# Mutations in an antibody Fv modelled against a Bacillales acetyltransferase

The target is an acetyltransferase from Bacillales.

Target sequence: MFAVLKGALVFSVKTSSAGRLSRIAGKLSVKNKGELIIGRNVSFQGKPFPSSVSVEKGARLTIGDNVFFNYGLDIGCTHSITIGSNTIIGPMVNVIDSNFHPVDVEDRSRSKTIVIEENVWIGRGAVILPGVTVGAGSVVAAGSIVTRDIPPSVLAGGTPAKVIREIKVPGEWIRRYN

Starting Fv, with each chain numbered sequentially: VH: QVQLQESGPGLVAPSQSLSITCTVSGFSLTDYTINWVRQPPGKGLEWLGMIFHDGYKKYNSALKSRLSISKDNSKSQVFLKMNSLHTDDTARYYCARMERLVMDYWGQGTTLTVSS VL: DIVLTQSPASLSASVGETVTITCRASGNINNRLAWYQQKQGKSPQLLVYYATNLADGVPSRFSGSGSGTQYSLKINSLQPEDFGSYYCQHYYNYPSTFGGGTKLEIK

This is the structural model for those sequences.
Amino acid sequence: MFAVLKGALVFSVKTSSAGRLSRIAGKLSVKNKGELIIGRNVSFQGKPFPSSVSVEKGARLTIGDNVFFNYGLDIGCTHSITIGSNTIIGPMVNVIDSNFHPVDVEDRSRSKTIVIEENVWIGRGAVILPGVTVGAGSVVAAGSIVTRDIPPSVLAGGTPAKVIREIKVPGEWIRRYN
Amino acid sequence: QVQLQESGPGLVAPSQSLSITCTVSGFSLTDYTINWVRQPPGKGLEWLGMIFHDGYKKYNSALKSRLSISKDNSKSQVFLKMNSLHTDDTARYYCARMERLVMDYWGQGTTLTVSS
Amino acid sequence: DIVLTQSPASLSASVGETVTITCRASGNINNRLAWYQQKQGKSPQLLVYYATNLADGVPSRFSGSGSGTQYSLKINSLQPEDFGSYYCQHYYNYPSTFGGGTKLEIK
């Protein structure tokens, strides 16, 4: 109850749109200079380590329904980040769509947009870099650095992350945080 | 600047094998997934399969037993191989780059005719 | 495998008219739907992704809509360059499949 009341109060002021039953436990810093859209039943943990969400001017962060963010979250949105419904984000995860300037010639055809699709599980300490799409139902192993797209319904991991194997989940199966 | 170009044999007899090469430029195969799609004359599009930036592959389940996709990153080439051809394999074959899980750039396609 | 059924299979319309093409999926694809345009003798080109998002450079007279199993592509104020074939594609799971296509012809 109190976490839901805290979520309602904070998000009514800090977001462009927020669904019902969203909650905050512990400390969450929200710095929204752009567009921040949050669905229903979105949970942010901010203890024992604070979580942070920033949306720069002209940027858009969209979060679906039933998304769980564990503590130590750092979302830095300077272009566009979408996080799909029923996705679980582990502790200390970074999602950064900041301009990444390569050592050599920039690939201007590559989108900087990050899309984490629905039913995804991002393991503790993973980093999601600009231009990455993580396909629906996939799992990113703890500590991974995701530099390129991950197909749907796979386990991927490593630095850089690569597909390890397929995951077998029914189409209606929904991840739940416990 | 992003370009894909398919090249293949044009005409092949039934029961033989097909090899089509997709040569890309303006981007690296270590950064992008390549899809293969075919289109029989006067008909719709059929997804054949794909090869991811890291070499992970997926195939159309109906064709999996006859189909192989591989690549050479250093040559910027992707290869489609298909065994045991029959006349129903007559089609235009395309390779396409994937961005956001959809095909944003397509090659011009190359026509394969399977005829005795 | 998820089957996409497009309708109509063919459609005649005049320049300036508004048309709608539909794509029905045999199972929920959660907006993982793309639309492609293929002009006669040319390669397909991406119009719409994620059901509603226009690809770069696509005129605003095109719009995608729908959710679940029912999707539509709408073309307002048809132009001469809009005639050709249109395909929907799902990318919810693999194998990915295309709809059967809709041929849009000048009346």

All structures here are models, and every binding outcome is a prediction drawn from a computed interface rather than a measurement.

## Round 1: H:His53 to Tyr

Mutating H:His53 to Tyr in CDR-H2 is predicted to be damaging. (H: and L: mark the binder's heavy and light chains; unprefixed residues belong to the target.) The histidine lies against Arg148 and hydrogen-bonds to the backbone of Asp149, both in a target loop. The variant cannot be placed on the target with confidence, so the cause is unclear. The starting design remains the running best.

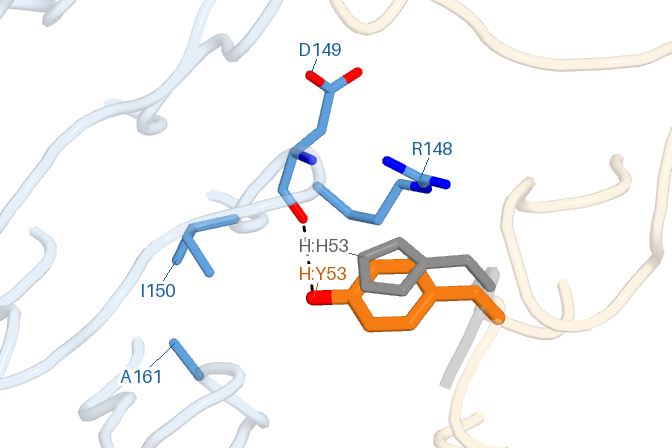
H:His53 to Tyr near Arg148, Asp149 and Ile150, with the old side chain in gray, the new one in orange and target residues in blue. Each close-up shows one of several predicted models, with close polar atoms joined by dashes; the text follows the consensus of the predictions, so the two can differ.

## Round 2: H:Lys58 to Pro

Predicted binding is weaker when H:Lys58 changes to Pro. This CDR-H2 lysine forms a salt bridge with Glu166 on a target strand, and the variant yields no reliable model of the complex. Proline removes the positive charge and also restricts the backbone, either of which could account for the loss. The lysine stays.

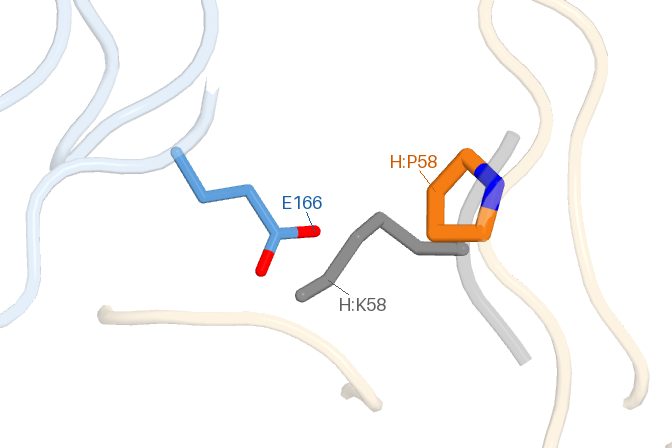
H:Lys58 to Pro, shown with Glu166.

## Round 3: H:Arg100 to His

H:Arg100 to His, in CDR-H3, is computed to be favorable. The arginine only grazes Ser111, Thr133 and Asp149. Histidine hydrogen-bonds to Ser111 and Thr133, nestles against Ser111, Thr113 and Gly131, and bonds to Asp149 through its own backbone. A compact ring able to donate and accept hydrogen bonds appears to suit these small, polar neighbors.

Nearby, H:Glu99 gains contact with Arg110, and H:Leu101 settles against Asp149 with a backbone hydrogen bond, although H:His53 loses its bond to the Asp149 backbone. The variant becomes the running best.

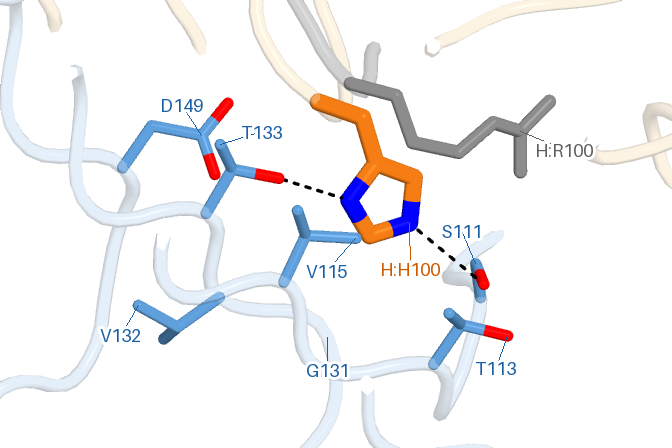
H:Arg100 to His among Ser111, Thr113, Gly131, Thr133 and Asp149.

## Round 4: H:Tyr32 to Phe, H:His100 to Tyr and L:Tyr92 to Asn

Together, H:Tyr32 to Phe, H:His100 to Tyr and L:Tyr92 to Asn give a large predicted loss. No dependable binding geometry emerges. Phenylalanine in CDR-H1 lacks the hydroxyl with which H:Tyr32 can bond to Asp107, and tyrosine may be too large for the niche that H:His100 occupies. L:Tyr92, in CDR-L3, has no consistent target contact in the running best. The loss cannot be assigned to any one mutation, and none is kept.

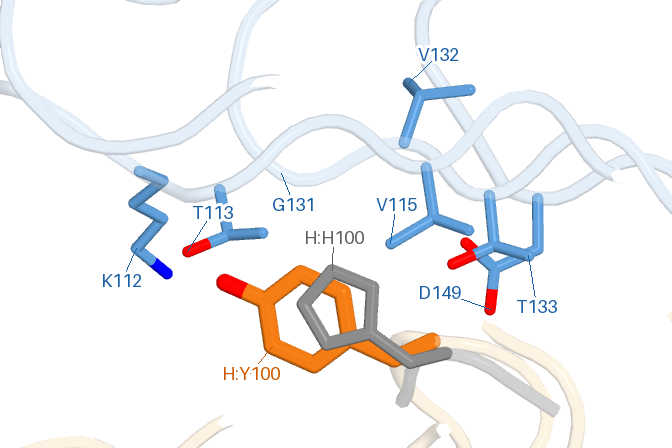
H:His100 to Tyr, shown with Thr113, Gly131, Thr133 and Asp149.

## Round 5: H:Tyr32 to Trp

On its own, H:Tyr32 to Trp is predicted to boost binding. The hydrogen bond to Asp107 disappears, and the indole instead rests against Arg110 and Arg148, which lie in separate target loops. A broad, electron-rich ring is a good partner for arginine side chains, and this contact plausibly outweighs the lost bond. H:Trp32 joins H:His100 in the running best.

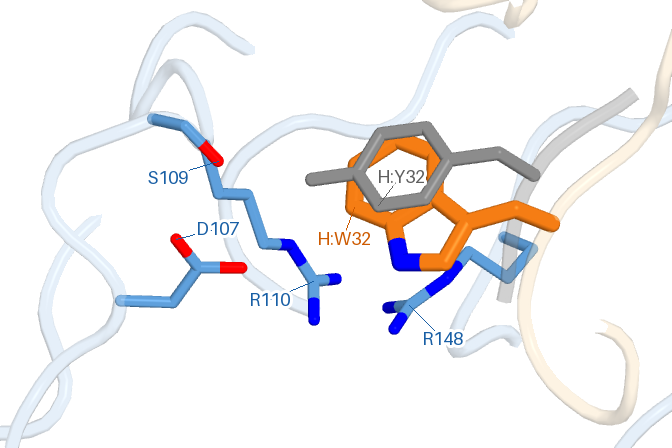
H:Tyr32 to Trp beside Asp107, Arg110 and Arg148.

## Round 6: H:Leu101 to Asp

Replacing H:Leu101 with Asp in CDR-H3 is computed to be highly unfavorable. Leucine sits against Thr133 and Asp149 while its backbone hydrogen-bonds to the latter. The placement of the variant is uncertain, but the same binding mode would put a carboxylate near Asp149. Charge repulsion and the loss of a nonpolar surface are therefore likely explanations. Leucine is retained.

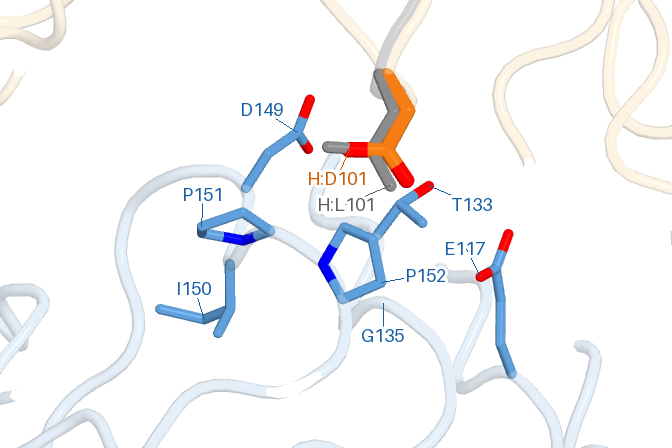
H:Leu101 to Asp, with the variant superimposed on the earlier design's pose near Thr133, Asp149 and Pro151.

## Round 7: L:Arg32 to Tyr

L:Arg32 to Tyr, in CDR-L1, is predicted to diminish binding sharply. Arginine forms salt bridges with the acidic loop residues Glu117 and Glu118. Tyrosine touches these residues and Ala136 and hydrogen-bonds to the Glu118 backbone, but it offers no charge. L:Asn30 gains packing against Glu118, while L:Tyr50 loses contact with Glu117. The result suggests that neutral contacts are a poor substitute for a cation at this patch, and the running best is unchanged.

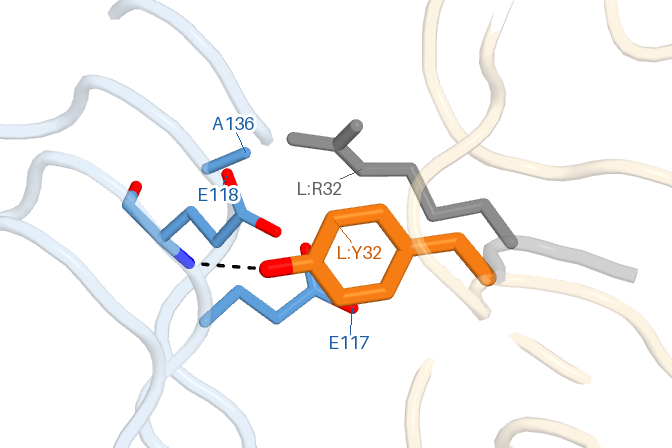
L:Arg32 to Tyr next to Glu117, Glu118 and Ala136.

## Round 8: H:Tyr105 to Thr

A predicted loss follows from H:Tyr105 to Thr, at the end of CDR-H3. The tyrosine leans on Ser109, whereas the shorter threonine makes no lasting contact with the target. H:Arg97 also loses its hydrogen bonds to the side chain and backbone of Ser109, and H:Glu99 no longer packs against Arg110. The ring may thus help hold its neighbors against this target loop. The mutation is discarded.

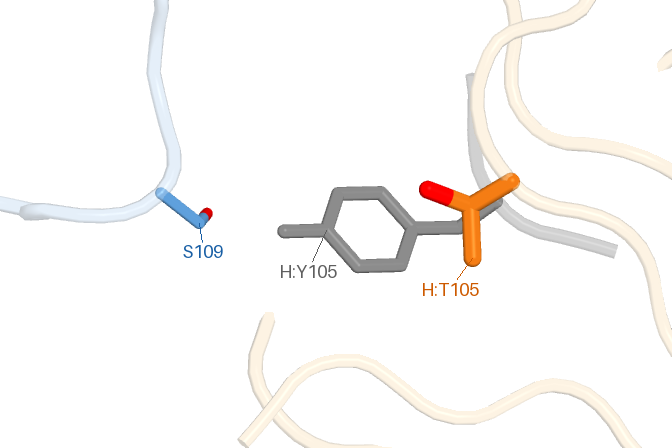
H:Tyr105 to Thr, shown with Ser109.

## Round 9: H:Tyr56 to Phe

H:Tyr56 to Phe, in CDR-H2, is predicted to be tolerated, with essentially no change in binding. Either ring lies against Pro151, Val163 and Glu166, and only the hydrogen bond to Glu166 is lost. The hydroxyl therefore seems to contribute little. With no gain to carry forward, the running best keeps tyrosine.

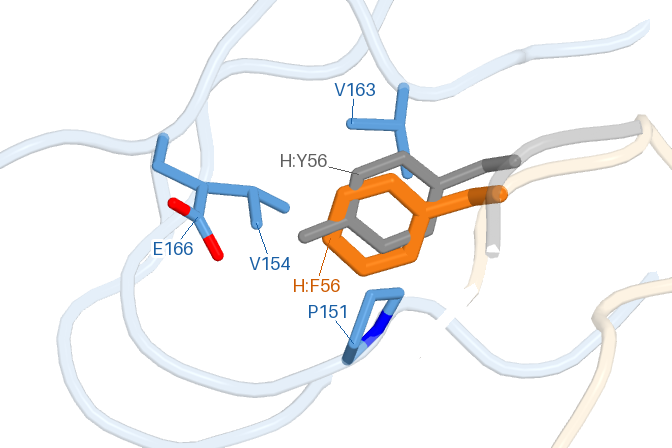
H:Tyr56 to Phe beside Pro151, Val154, Val163 and Glu166.

## Round 10: L:Arg32 to Lys

With L:Arg32 changed to Lys, predicted binding is much stronger. Lysine keeps the packing against Glu117 and the salt bridge with Glu118, but gives up the salt bridge with Glu117. L:Asn30 gains packing against Glu118, as it also does in the unfavorable tyrosine variant.

These contacts do not explain so large a gain. Taken with round 7, the result suggests that the site prefers a positive charge and may accommodate a slim amine more easily than a guanidinium group. L:Lys32 enters the running best.

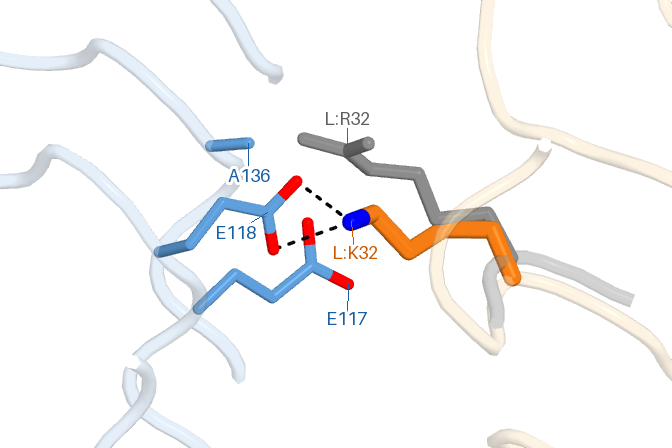
L:Arg32 to Lys next to Glu117, Glu118 and Ala136.

## Round 11: H:Leu101 to Met

The mutation H:Leu101 to Met is computed to be unfavorable. Methionine preserves the contacts with Thr133 and Asp149, including the backbone hydrogen bond, while neighboring H:His100 trades packing against Ser111 for packing against Val132. Such small differences offer no clear explanation. Since aspartate also fares poorly here, the site may favor the branched shape of leucine as well as its nonpolar character. Leucine stays.

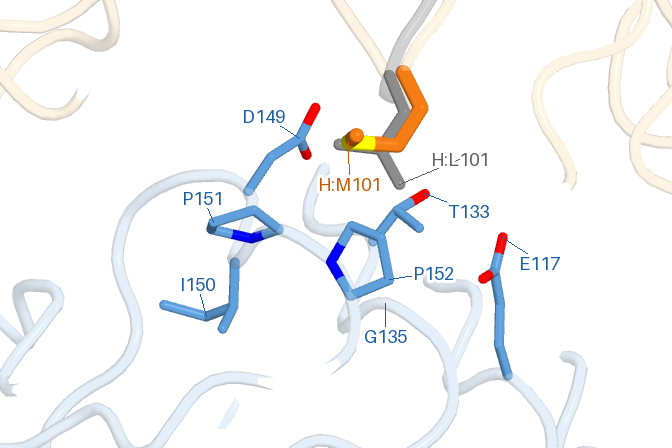
H:Leu101 to Met near Thr133, Asp149 and Pro151.

## Round 12: H:His100 to Arg

Reverting H:His100 to Arg is predicted to be severely damaging. Arginine retains only a hydrogen bond to Ser111, giving up histidine's contacts with Thr113, Gly131, Thr133 and Asp149. H:Leu101 also loses its backbone bond to Asp149, and the return of the bond between H:His53 and the Asp149 backbone does not compensate. This largely mirrors round 3 and supports the view that histidine seats CDR-H3 on the target. H:His100 remains in the running best.

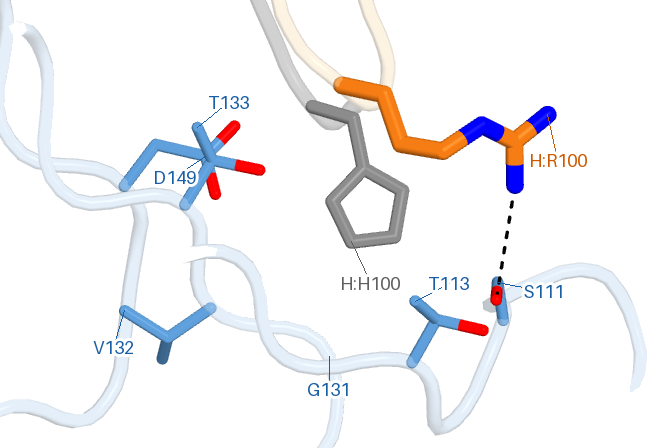
H:His100 to Arg among Ser111, Thr113, Gly131, Thr133 and Asp149.

## Round 13: H:His53 to Tyr, H:Tyr56 to Met and H:Glu99 to His

The combination of H:His53 to Tyr, H:Tyr56 to Met and H:Glu99 to His is predicted to be advantageous. H:His53 has by now only marginal contact with the target, whereas tyrosine lies against Arg148 and hydrogen-bonds to the Asp149 backbone. H:Met56 keeps contact with Pro151 but not with Val163 or Glu166. In CDR-H3, H:His99 stays against Arg110 and Ser111, without the glutamate's bond to the Ser111 backbone.

Elsewhere, H:Asp54 loses its contacts with Lys162 and Val163, and H:His100 loses its hydrogen bond to Ser111 while gaining contact with Val132. No single mutation can be credited. H:His53 to Tyr alone gives a predicted loss in round 1, so its effect may depend on the surrounding residues, or its partners here may offset a cost. All three mutations are carried forward.

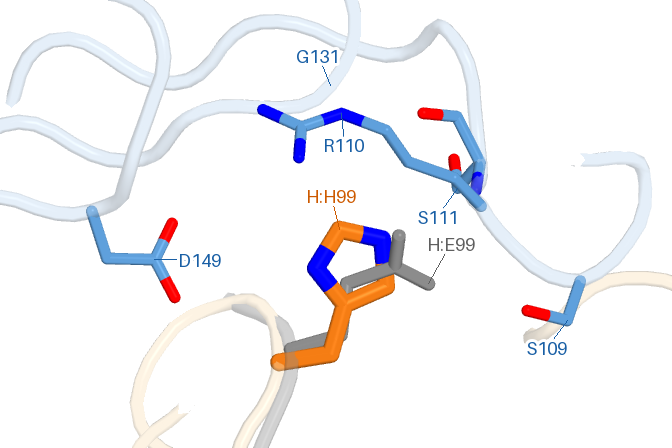
H:Glu99 to His, shown with Ser109, Arg110 and Ser111.

## Round 14: H:Asp31 to Gln

Changing H:Asp31 to Gln in CDR-H1 is computed to be neutral. Aspartate engages Arg148 through a salt bridge, packing and a backbone hydrogen bond, whereas glutamine merely brushes it. The contacts alone would suggest a loss, so this ion pair may be worth little, as is common for solvent-exposed charges. The running best keeps aspartate.

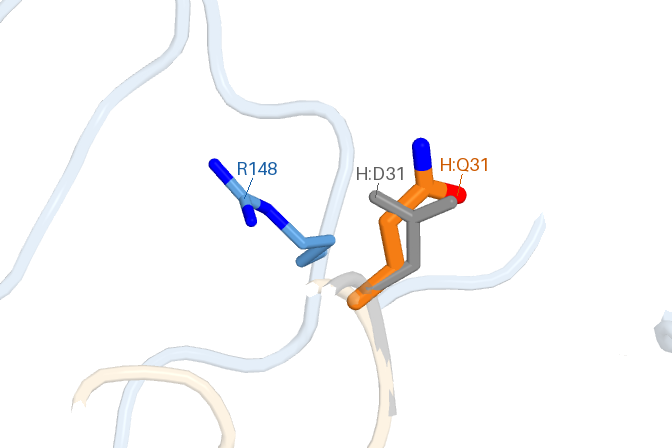
H:Asp31 to Gln beside Arg148.

## Round 15: L:Tyr50 to Glu

L:Tyr50 to Glu, in CDR-L2, weakens predicted binding. Tyrosine covers the strand residues Thr82 and Val115 along with Glu117. Glutamate loses Thr82 and brings a negative charge close to Glu117, so repulsion and reduced coverage probably both contribute. A new bond from the H:Thr30 backbone to Arg148 does not make up the difference, and tyrosine is retained.

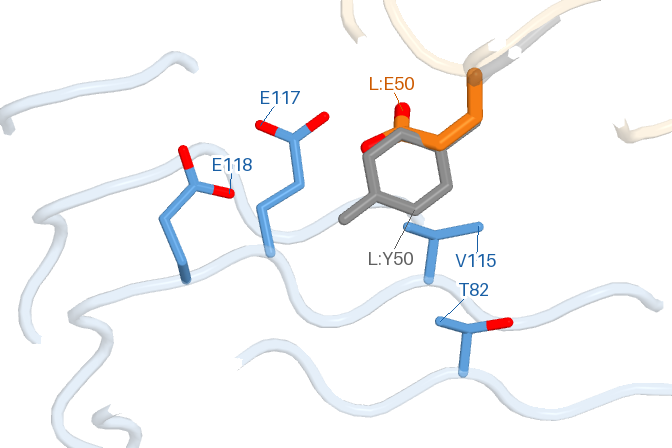
L:Tyr50 to Glu near Thr82, Val115, Glu117 and Glu118.

## The final design

The best design overall comes from round 13 and carries H:Trp32, H:Tyr53, H:Met56, H:His99, H:His100 and L:Lys32. Its interface is modelled with confidence, and its predicted binding is much stronger than that of the starting Fv.

Final sequence: VH: QVQLQESGPGLVAPSQSLSITCTVSGFSLTDWTINWVRQPPGKGLEWLGMIFYDGMKKYNSALKSRLSISKDNSKSQVFLKMNSLHTDDTARYYCARMHHLVMDYWGQGTTLTVSS VL: DIVLTQSPASLSASVGETVTITCRASGNINNKLAWYQQKQGKSPQLLVYYATNLADGVPSRFSGSGSGTQYSLKINSLQPEDFGSYYCQHYYNYPSTFGGGTKLEIK

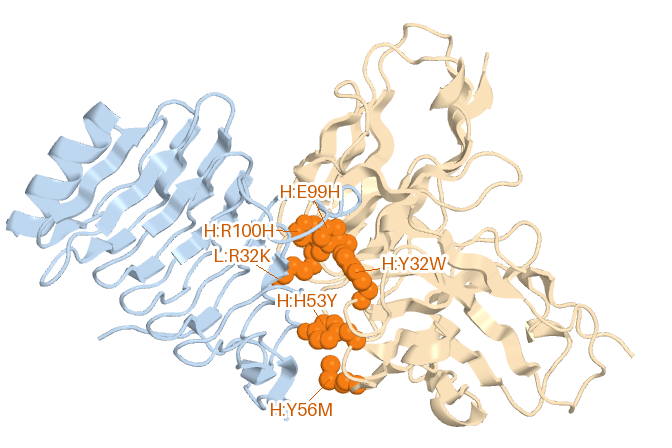
The whole final complex, with the target in pale blue, the binder in pale orange and side chains that differ from the start as orange spheres.

## What the predictions favor against this target

In CDR-H3, the predictions favor a compact polar ring, H:His100, among Thr113, Gly131 and Thr133, followed by branched, nonpolar H:Leu101 against Thr133 and Asp149. Aromatic H:Tyr105 and hydrogen-bonding H:Arg97 engage Ser109, and the broad ring of H:Trp32 suits Arg110. Acidic patches are best met by cations: L:Lys32 in preference to arginine at Glu117 and Glu118, and probably H:Lys58 at Glu166. L:Tyr50 supplies aromatic cover for Thr82 and Val115.

The charge of H:Asp31 and the hydroxyl of H:Tyr56 appear dispensable, while H:Tyr53, H:Met56 and H:His99 are supported only as a group. The predictions argue against carboxylates facing Asp149 or Glu117, tyrosine in place of the cation at L:32, arginine at H:100, methionine at H:101, a small residue at H:105 and proline at H:58.